The target is a DUF427 domain-containing protein.

Target sequence: MPKAIWNGAVLAESDKCEIVENNYYFPPDAIKREFFKDSSTHTTCGWKGVASYYSVEVDGQVNKDAAWYYPTPKDAAKNIAGYIAFWKGVKVEA

Starting minibinder: MTQEEIDSVDANEFAEEMQRFLARMAEAGKGSGMAPEVLSELAYQLFKRRLAERLRRTGQLPQQ

The two are predicted to dock like this:
Amino acid sequence: MPKAIWNGAVLAESDKCEIVENNYYFPPDAIKREFFKDSSTHTTCGWKGVASYYSVEVDGQVNKDAAWYYPTPKDAAKNIAGYIAFWKGVKVEA
Amino acid sequence: MTQEEIDSVDANEFAEEMQRFLARMAEAGKGSGMAPEVLSELAYQLFKRRLAERLRRTGQLPQQ
Repeated sequence: MPKAIWNGAVLAESDKCEIVENNYYFPPDAIKREFFKDSSTHTTCGWKGVASYYSVEVDGQVNKDAAWYYPTPKDAAKNIAGYIAFWKGVKVEA
Repeated sequence: MTQEEIDSVDANEFAEEMQRFLARMAEAGKGSGMAPEVLSELAYQLFKRRLAERLRRTGQLPQQ
């Protein structure tokens, strides 16, 4: 079962992930919200739409913009609407 | 090749090829320090350019 782990904490766990561009996208109900902080960072992808970001905080340490998601993706990426993916040292174990 | 010609290509009609290319670029870019979604956009634009060039070379993309 896929898990996302950072700084000793399991941030997300699900067997319902979507895999897009070799990134695991976790369902929004699979993440532990207490570790996620809003971010004003956005990026644009021409086929997926506008990505929003979370920072991850574990034990007082912050990994800025370590998670991203598409709240209103374009049609081609609608299967990951609201799903969360990770980078910046967040380990995804499948 | 002009940006307008590149933008005219419907990459979704080539979705399997596109997804394989984008996945390979994402894997190759791990550890680069570049945000994955920035790399994704660059890879998407590169895919569209290469596809448009191929379609022009094979007579499947009208020239301006």

Every structure and every change in binding here is a computer prediction, and none is a lab measurement.

## Step 1: M18L/Y44L

We begin with M18L/Y44L, and the predicted loss is large. In the starting binder, M18 on helix 2 and Y44 on helix 3 both rest against the target's W47, with Y44 also covering the neighboring G46. With the leucines in, the binder cannot be placed reliably. Perhaps they lack the reach to enclose that tryptophan, though we can't tell which swap matters more. The starting design remains the running best.

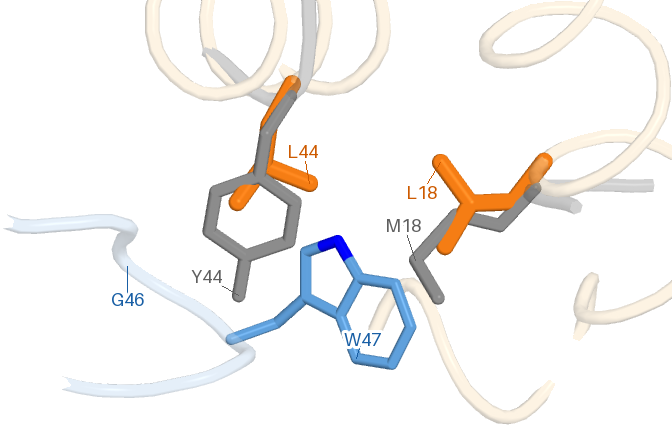
Binder swaps M18L/Y44L beside target G46 and W47, with old side chains in gray, new ones in orange and target residues in blue. These views use one predicted model apiece and draw its polar contacts as dashes; the text goes by what most predictions agree on, which may be fewer bonds.

## Step 2: E41V

Next comes E41V, which ranks far worse. The binder's E41 lies against the target's C45 and hydrogen-bonds to the backbone of G46 beside it. Valine's side chain cannot make that bond, and no dependable complex emerges. That suggests the position needs a suitable polar group, and E41 stays.

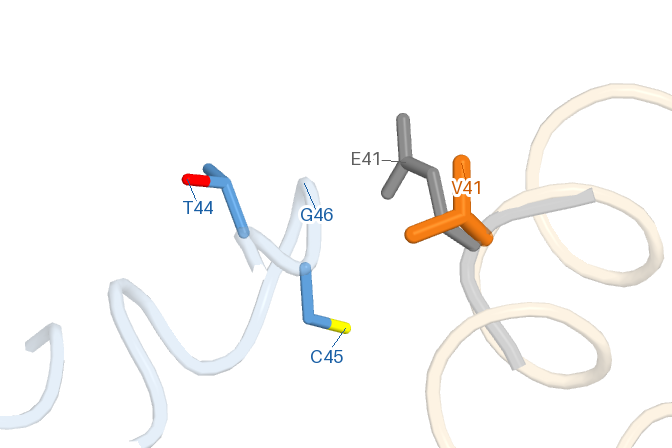
E41V on the binder, with target T44, C45 and G46.

## Step 3: A23K/E37D

A23K/E37D scores far below the running best. The binder's A23 only grazes target E21 and N22. Its E37 is much busier, forming a salt bridge with target K48, leaning on W68 and Y70, and hydrogen-bonding to Y70. It is tempting to blame the shorter acid, but we have two swaps and no trustworthy structure to separate them. Neither is kept.

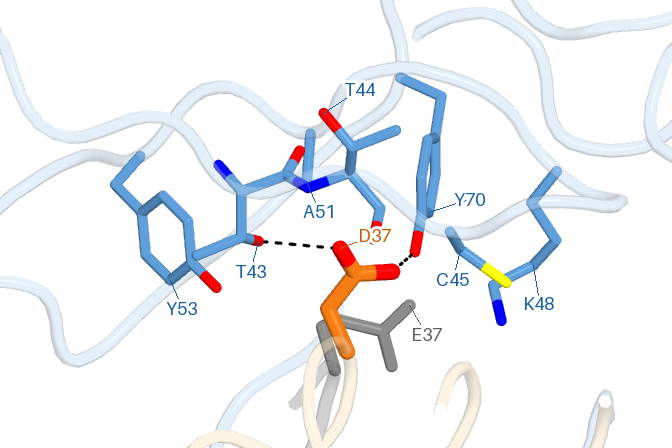
The binder's E37D among target residues including T43, K48 and Y70.

## Step 4: A15Y

With A15Y, predicted affinity holds about level. Alanine at this spot on helix 2 has no consistent partner, whereas tyrosine reaches the target's A76. So a new contact need not bring a predicted gain, and we stay with the starting design.

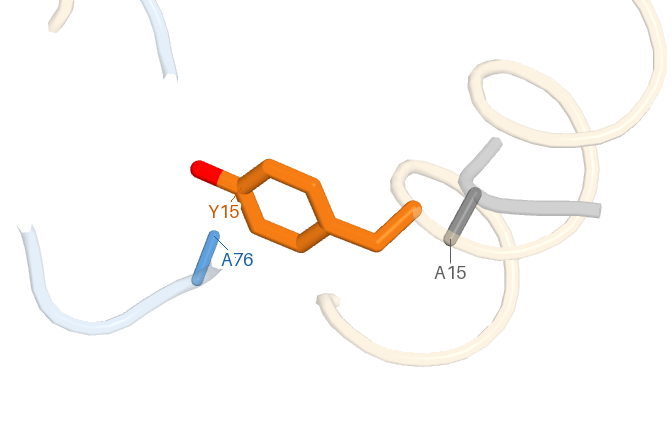
Binder swap A15Y next to target A76.

## Step 5: N12T/F14Y

Now take N12T/F14Y, which ranks better and becomes the running best. Both positions sit in the binder loop before helix 2. Residue 12 brushes the target's A76 before and after, and residue 14 has no regular contact in either form. The contacts don't explain this gain.

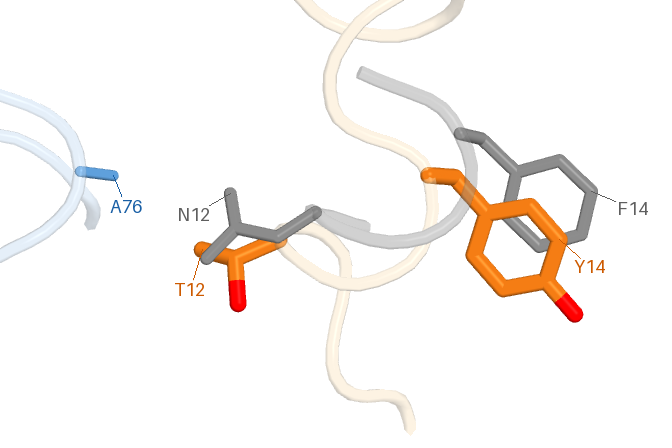
The binder's N12T/F14Y, shown with target A76.

## Step 6: A15Y

A15Y returns on this new background, and the predicted effect is positive. Where alanine makes no lasting contact, tyrosine lightly meets the target's W47 and A76. Notice that the same swap is neutral in step 4, so its value appears to depend on the neighboring loop changes. We carry Y15 forward.

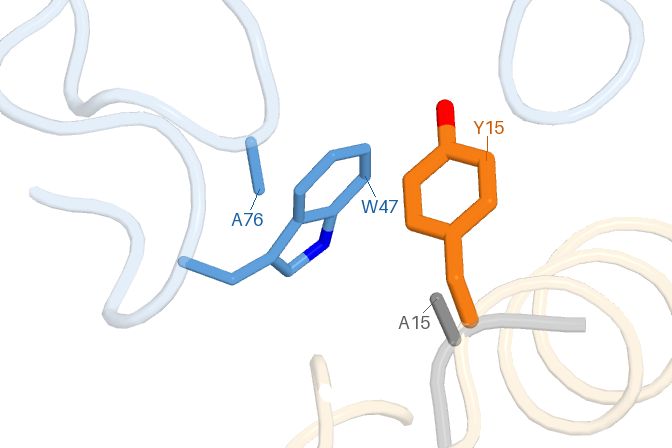
A15Y on the binder, near target W47 and A76.

## Step 7: Y15S

Predicted affinity falls with Y15S. Serine keeps a hydroxyl but gives up the ring, and the light contacts with target W47 and A76 disappear. Tyrosine's size probably matters here, and the running best keeps it.

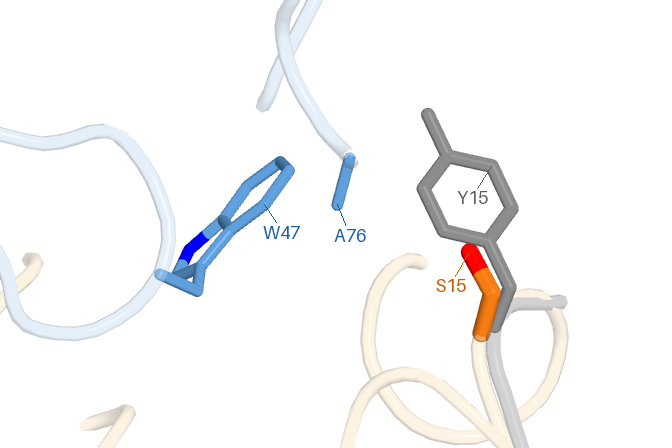
Binder swap Y15S, with target W47 and A76.

## Step 8: L22V/Y44M

L22V/Y44M brings a large predicted loss and is dropped. Binder residue 22 still meets target E21 but lets go of W47, while residue 44 holds W47 but leaves G46. The binder's A26 also comes away from target E21. New contacts, from binder Y15 to target W47 and from binder Q19 to the backbone of target E21, don't compensate. A plausible reading is that leucine's reach and tyrosine's flat ring fit this target loop more closely.

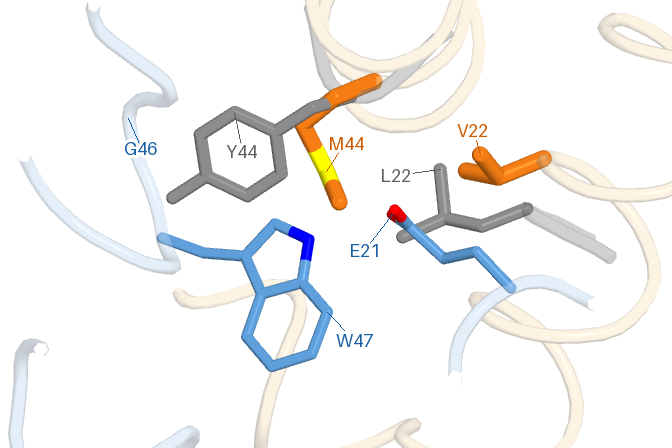
The binder's L22V/Y44M around target E21, G46 and W47.

## Step 9: Y15Q

Y15Q scores below the running best. Glutamine still skims the target's A76 but misses W47, and the binder's T12 loosens against A76. Alongside the serine result, this hints that an aromatic ring near the tryptophan is what helps. Y15 stays.

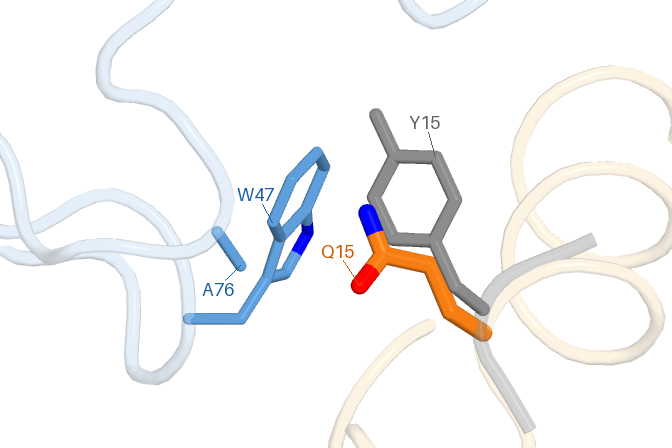
Y15Q on the binder, beside target W47 and A76.

## Step 10: Q19Y/A26R

For Q19Y/A26R, both on helix 2, the predicted effect is strongly negative. Residue 19 leaves target W47 for V20 and E21, hydrogen-bonding to the E21 backbone. The new arginine gains a salt bridge to target E21 and a hydrogen bond to N23, but it also comes close to the target's positive K48. That repulsion may outweigh the new bonds, although the swaps aren't tested apart. We keep neither.

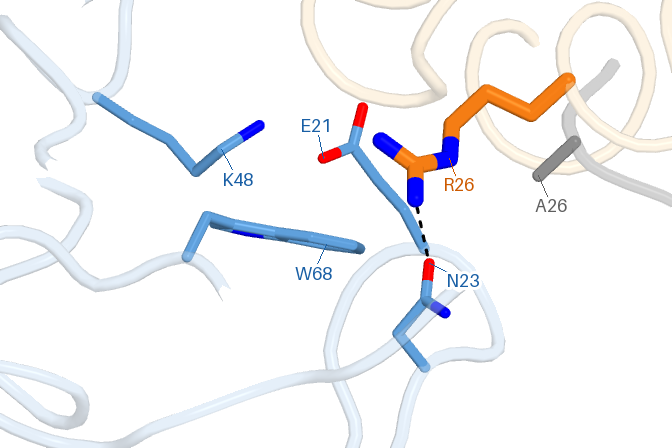
Binder swap A26R amid target E21, N23, K48 and W68.

## Step 11: L22M/A23S/E41D/Y44R

L22M/A23S/E41D/Y44R ranks far worse and is set aside. In the running best, L22, E41 and Y44 together hold the target's stretch from C45 to W47, while A23 is peripheral. The variant has no reliable docking position. Disturbing so much around one loop is a likely cause, but we can't single out a swap.

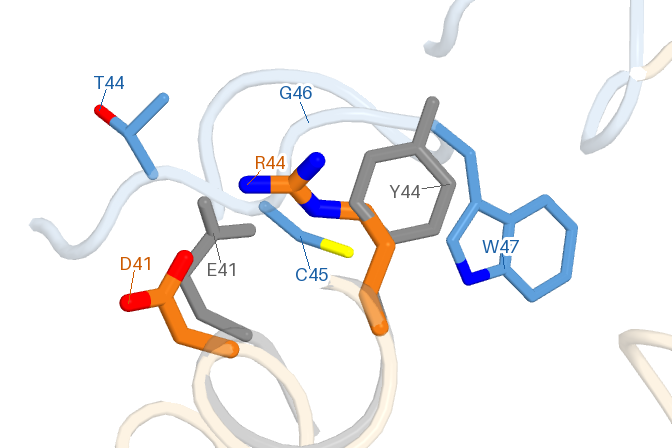
The binder's E41D/Y44R laid onto the earlier design's pose, with target T44, C45, G46 and W47.

## Step 12: A23K/E27Y

A23K/E27Y leaves the ranking essentially unchanged. Before and after, binder residue 23 just grazes target E21 and N22, and residue 27 grazes N22. This edge of helix 2 seems tolerant, which makes E37D the likelier culprit back in step 3. The running best stands.

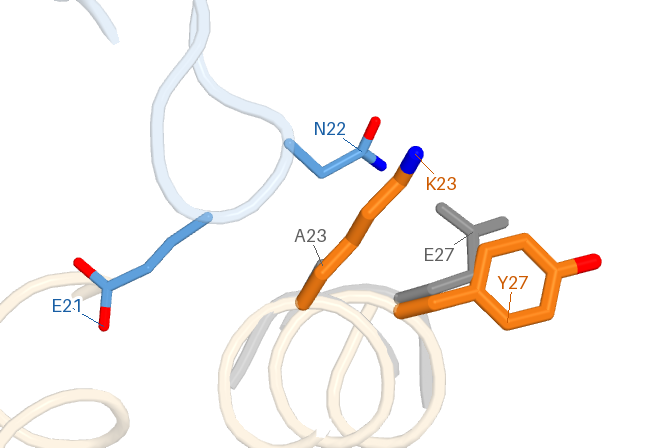
A23K/E27Y on the binder, near target E21 and N22.

## Step 13: Q3E/Q19E/A35F/E41N

With Q3E/Q19E/A35F/E41N, predicted affinity rises, and all four swaps go forward. In a binder loop, A35 touches only the target's W87, whereas phenylalanine also spreads across T41, T43, Y53 and D65. The binder's N41 preserves the contact with target C45 and the bond to the G46 backbone, and adds T44.

Binder residue 19 trades target W47 for a hydrogen bond to the E21 backbone, and residue 3 stays out of the interface. Elsewhere, binder Y15 settles against target W47, and binder A23 against target E21 and N22, as A26 withdraws. The ring's broad coverage is an attractive explanation, but the credit belongs to the group.

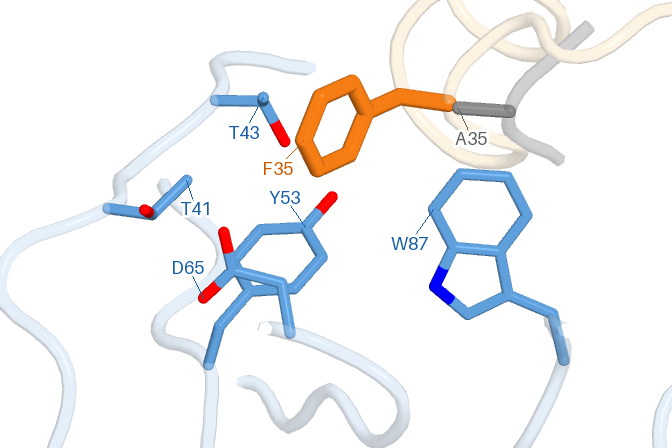
Binder swap A35F with target T41, T43, Y53, D65 and W87.

## Step 14: S40I

S40I scores about even with the running best. This serine on helix 3 hydrogen-bonds to target E21 and K48, while isoleucine simply rests against E21. The binder's T12 and E19 also gain contact with target W47 and E21, respectively. The added packing may offset the lost bonds, and S40 stays.

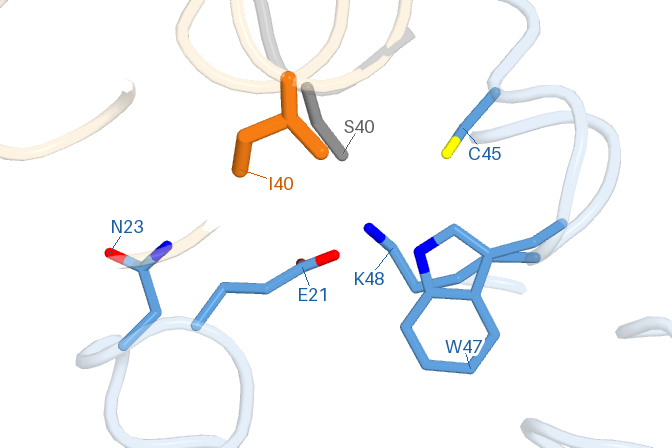
The binder's S40I among target E21, N23, C45, W47 and K48.

## Step 15: E19K/G33V

Predicted affinity falls sharply with E19K/G33V. Lysine loses residue 19's bond to the backbone of target E21 and finds no regular partner, while residue 33 only brushes target W87 either way. Binder A23 slips off target N22, though binder Y15 gains a bond to the target's A76 backbone and binder A26 returns to E21. The cost could lie in the charge reversal or in taking a flexible glycine out of a loop. Both swaps are dropped.

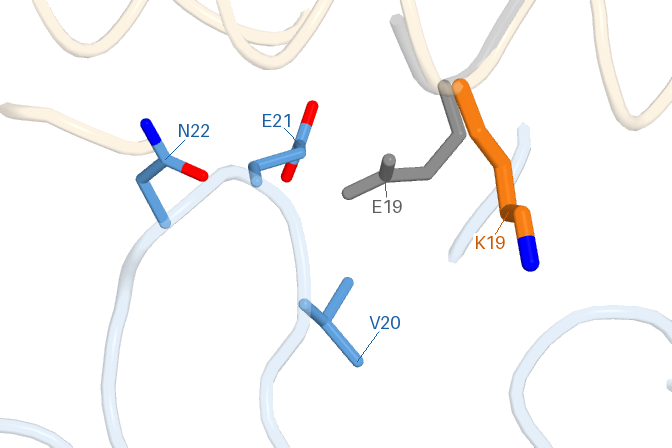
E19K on the binder, beside target V20, E21 and N22.

## Step 16: A23G/S40V

The predicted effect of A23G/S40V is neutral. Glycine replaces alanine's contacts with target E21 and N22 with a hydrogen bond from its own backbone to N22. Valine behaves like the isoleucine in step 14, giving up serine's bonds to lean on target E21, with the same added contacts from binder T12 and E19. Again those bonds look replaceable, and the running best is unchanged.

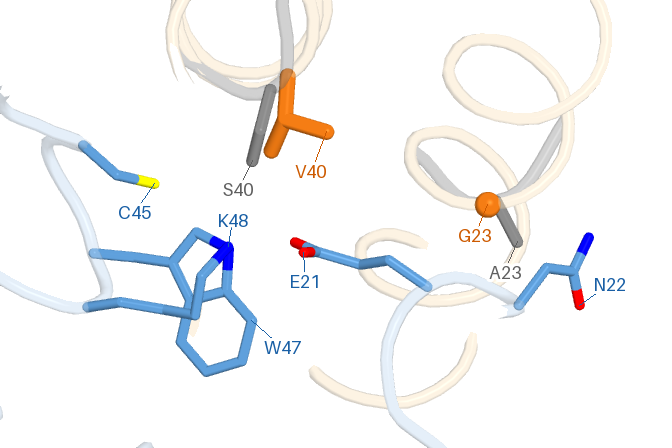
Binder swaps A23G/S40V with target E21, N22, C45, W47 and K48.

## Step 17: E37D

Now we see E37D alone, and it ranks about the same. Aspartate loses the salt bridge to target K48 and the contact with W68, but escapes the like charge of target E21. It keeps the hydrogen bond to target Y70 and adds others to T43 and the backbone of T44 and C45, while binder F35 leaves target D65. This looks like an even trade, and E37 stays. Our suspicion from step 12 now needs caution, since each swap from step 3 is tolerated on a later background.

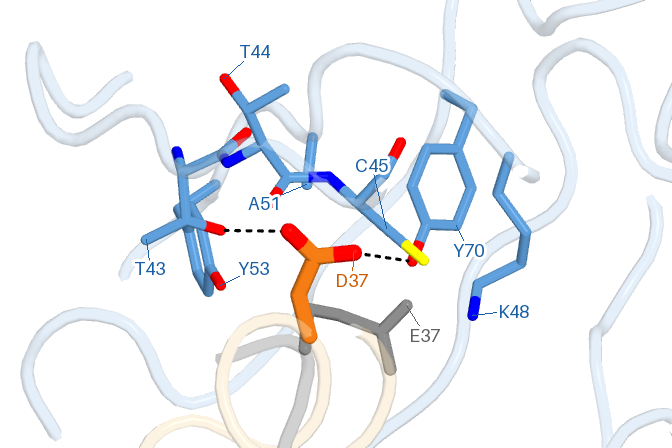
The binder's E37D with target residues including T43, T44, C45, K48 and Y70.

## Step 18: M18L/N41T

M18L/N41T gives a large predicted loss and is discarded. Binder M18 lies against target W47, and N41 bonds to the target's G46 backbone. With both replaced, the binder's placement becomes uncertain. Threonine branches close to the backbone, like the valine in step 2, and may be too short for that bond. But M18L also features in the loss at step 1, so either could be responsible.

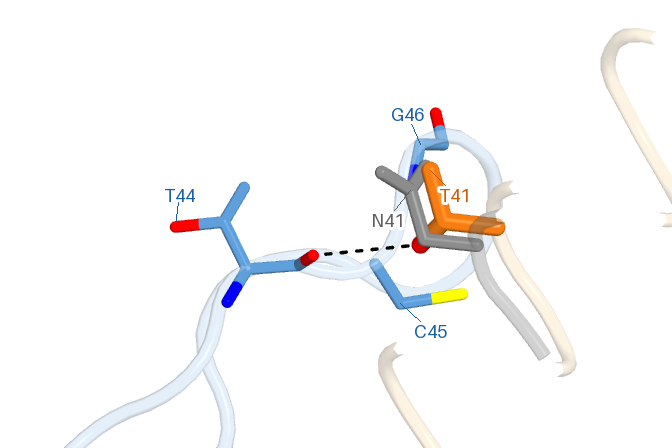
N41T on the binder, next to target T44, C45 and G46.

## Step 19: G33E/Y44D

G33E/Y44D scores far below the running best, which we keep. The binder's G33 sits at the fringe of target W87, and its Y44 covers target G46 and W47. The variant yields no credible complex. A small, charged aspartate is probably a poor substitute for that ring, though losing the glycine may contribute too.

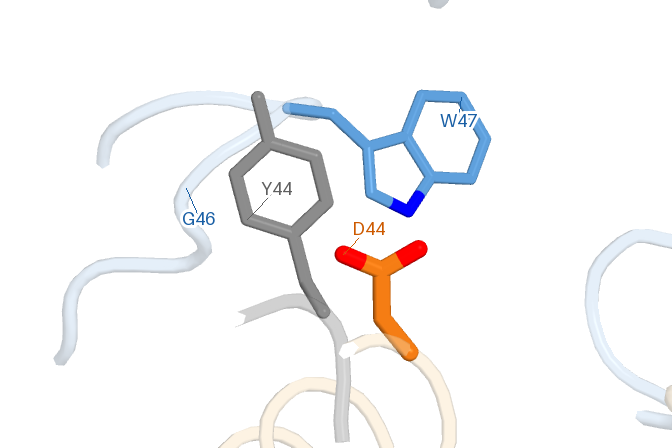
Binder swap Y44D beside target G46 and W47.

## The overall best

The best design is the one from step 13. It carries Q3E/N12T/F14Y/A15Y/Q19E/A35F/E41N, ranks far better than the start, and has a confidently predicted interface.

Final sequence: MTEEEIDSVDATEYYEEMERFLARMAEAGKGSGMFPEVLSNLAYQLFKRRLAERLRRTGQLPQQ

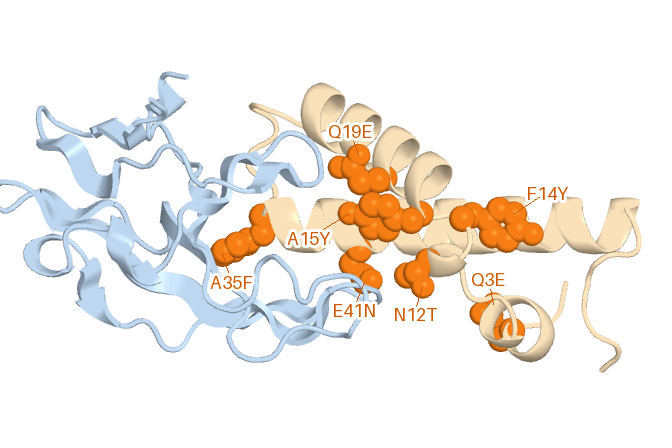
The whole final complex, with the target in pale blue, the binder in pale orange and side chains that differ from the start as orange spheres.

So what does this target want? The predictions favor large hydrophobic and aromatic side chains around its W47, supplied by binder Y15, M18, L22 and Y44. The evidence is cleanest at position 15, where tyrosine outranks alanine, serine and glutamine once T12 and Y14 are present. Every variant that alters 18, 22 or 44 ranks far worse, though always with more than one swap involved.

At binder position 41, they favor a polar side chain that reaches the target's G46 backbone, as asparagine and glutamate do. The best design also lays F35 over the target's Y53 and W87, sets P36 against target W68 and W87, and bonds E19 to the backbone of target E21, although none of these is tested alone. On that background, either acid at binder position 37 can bond to target Y70, and position 40 accepts serine, valine or isoleucine.

The predictions argue against valine at binder position 41 and against trimming the side chains around target W47. More tentatively, they discourage arginine at binder position 26 near target K48, lysine at binder position 19, and replacing the binder's loop glycine, G33.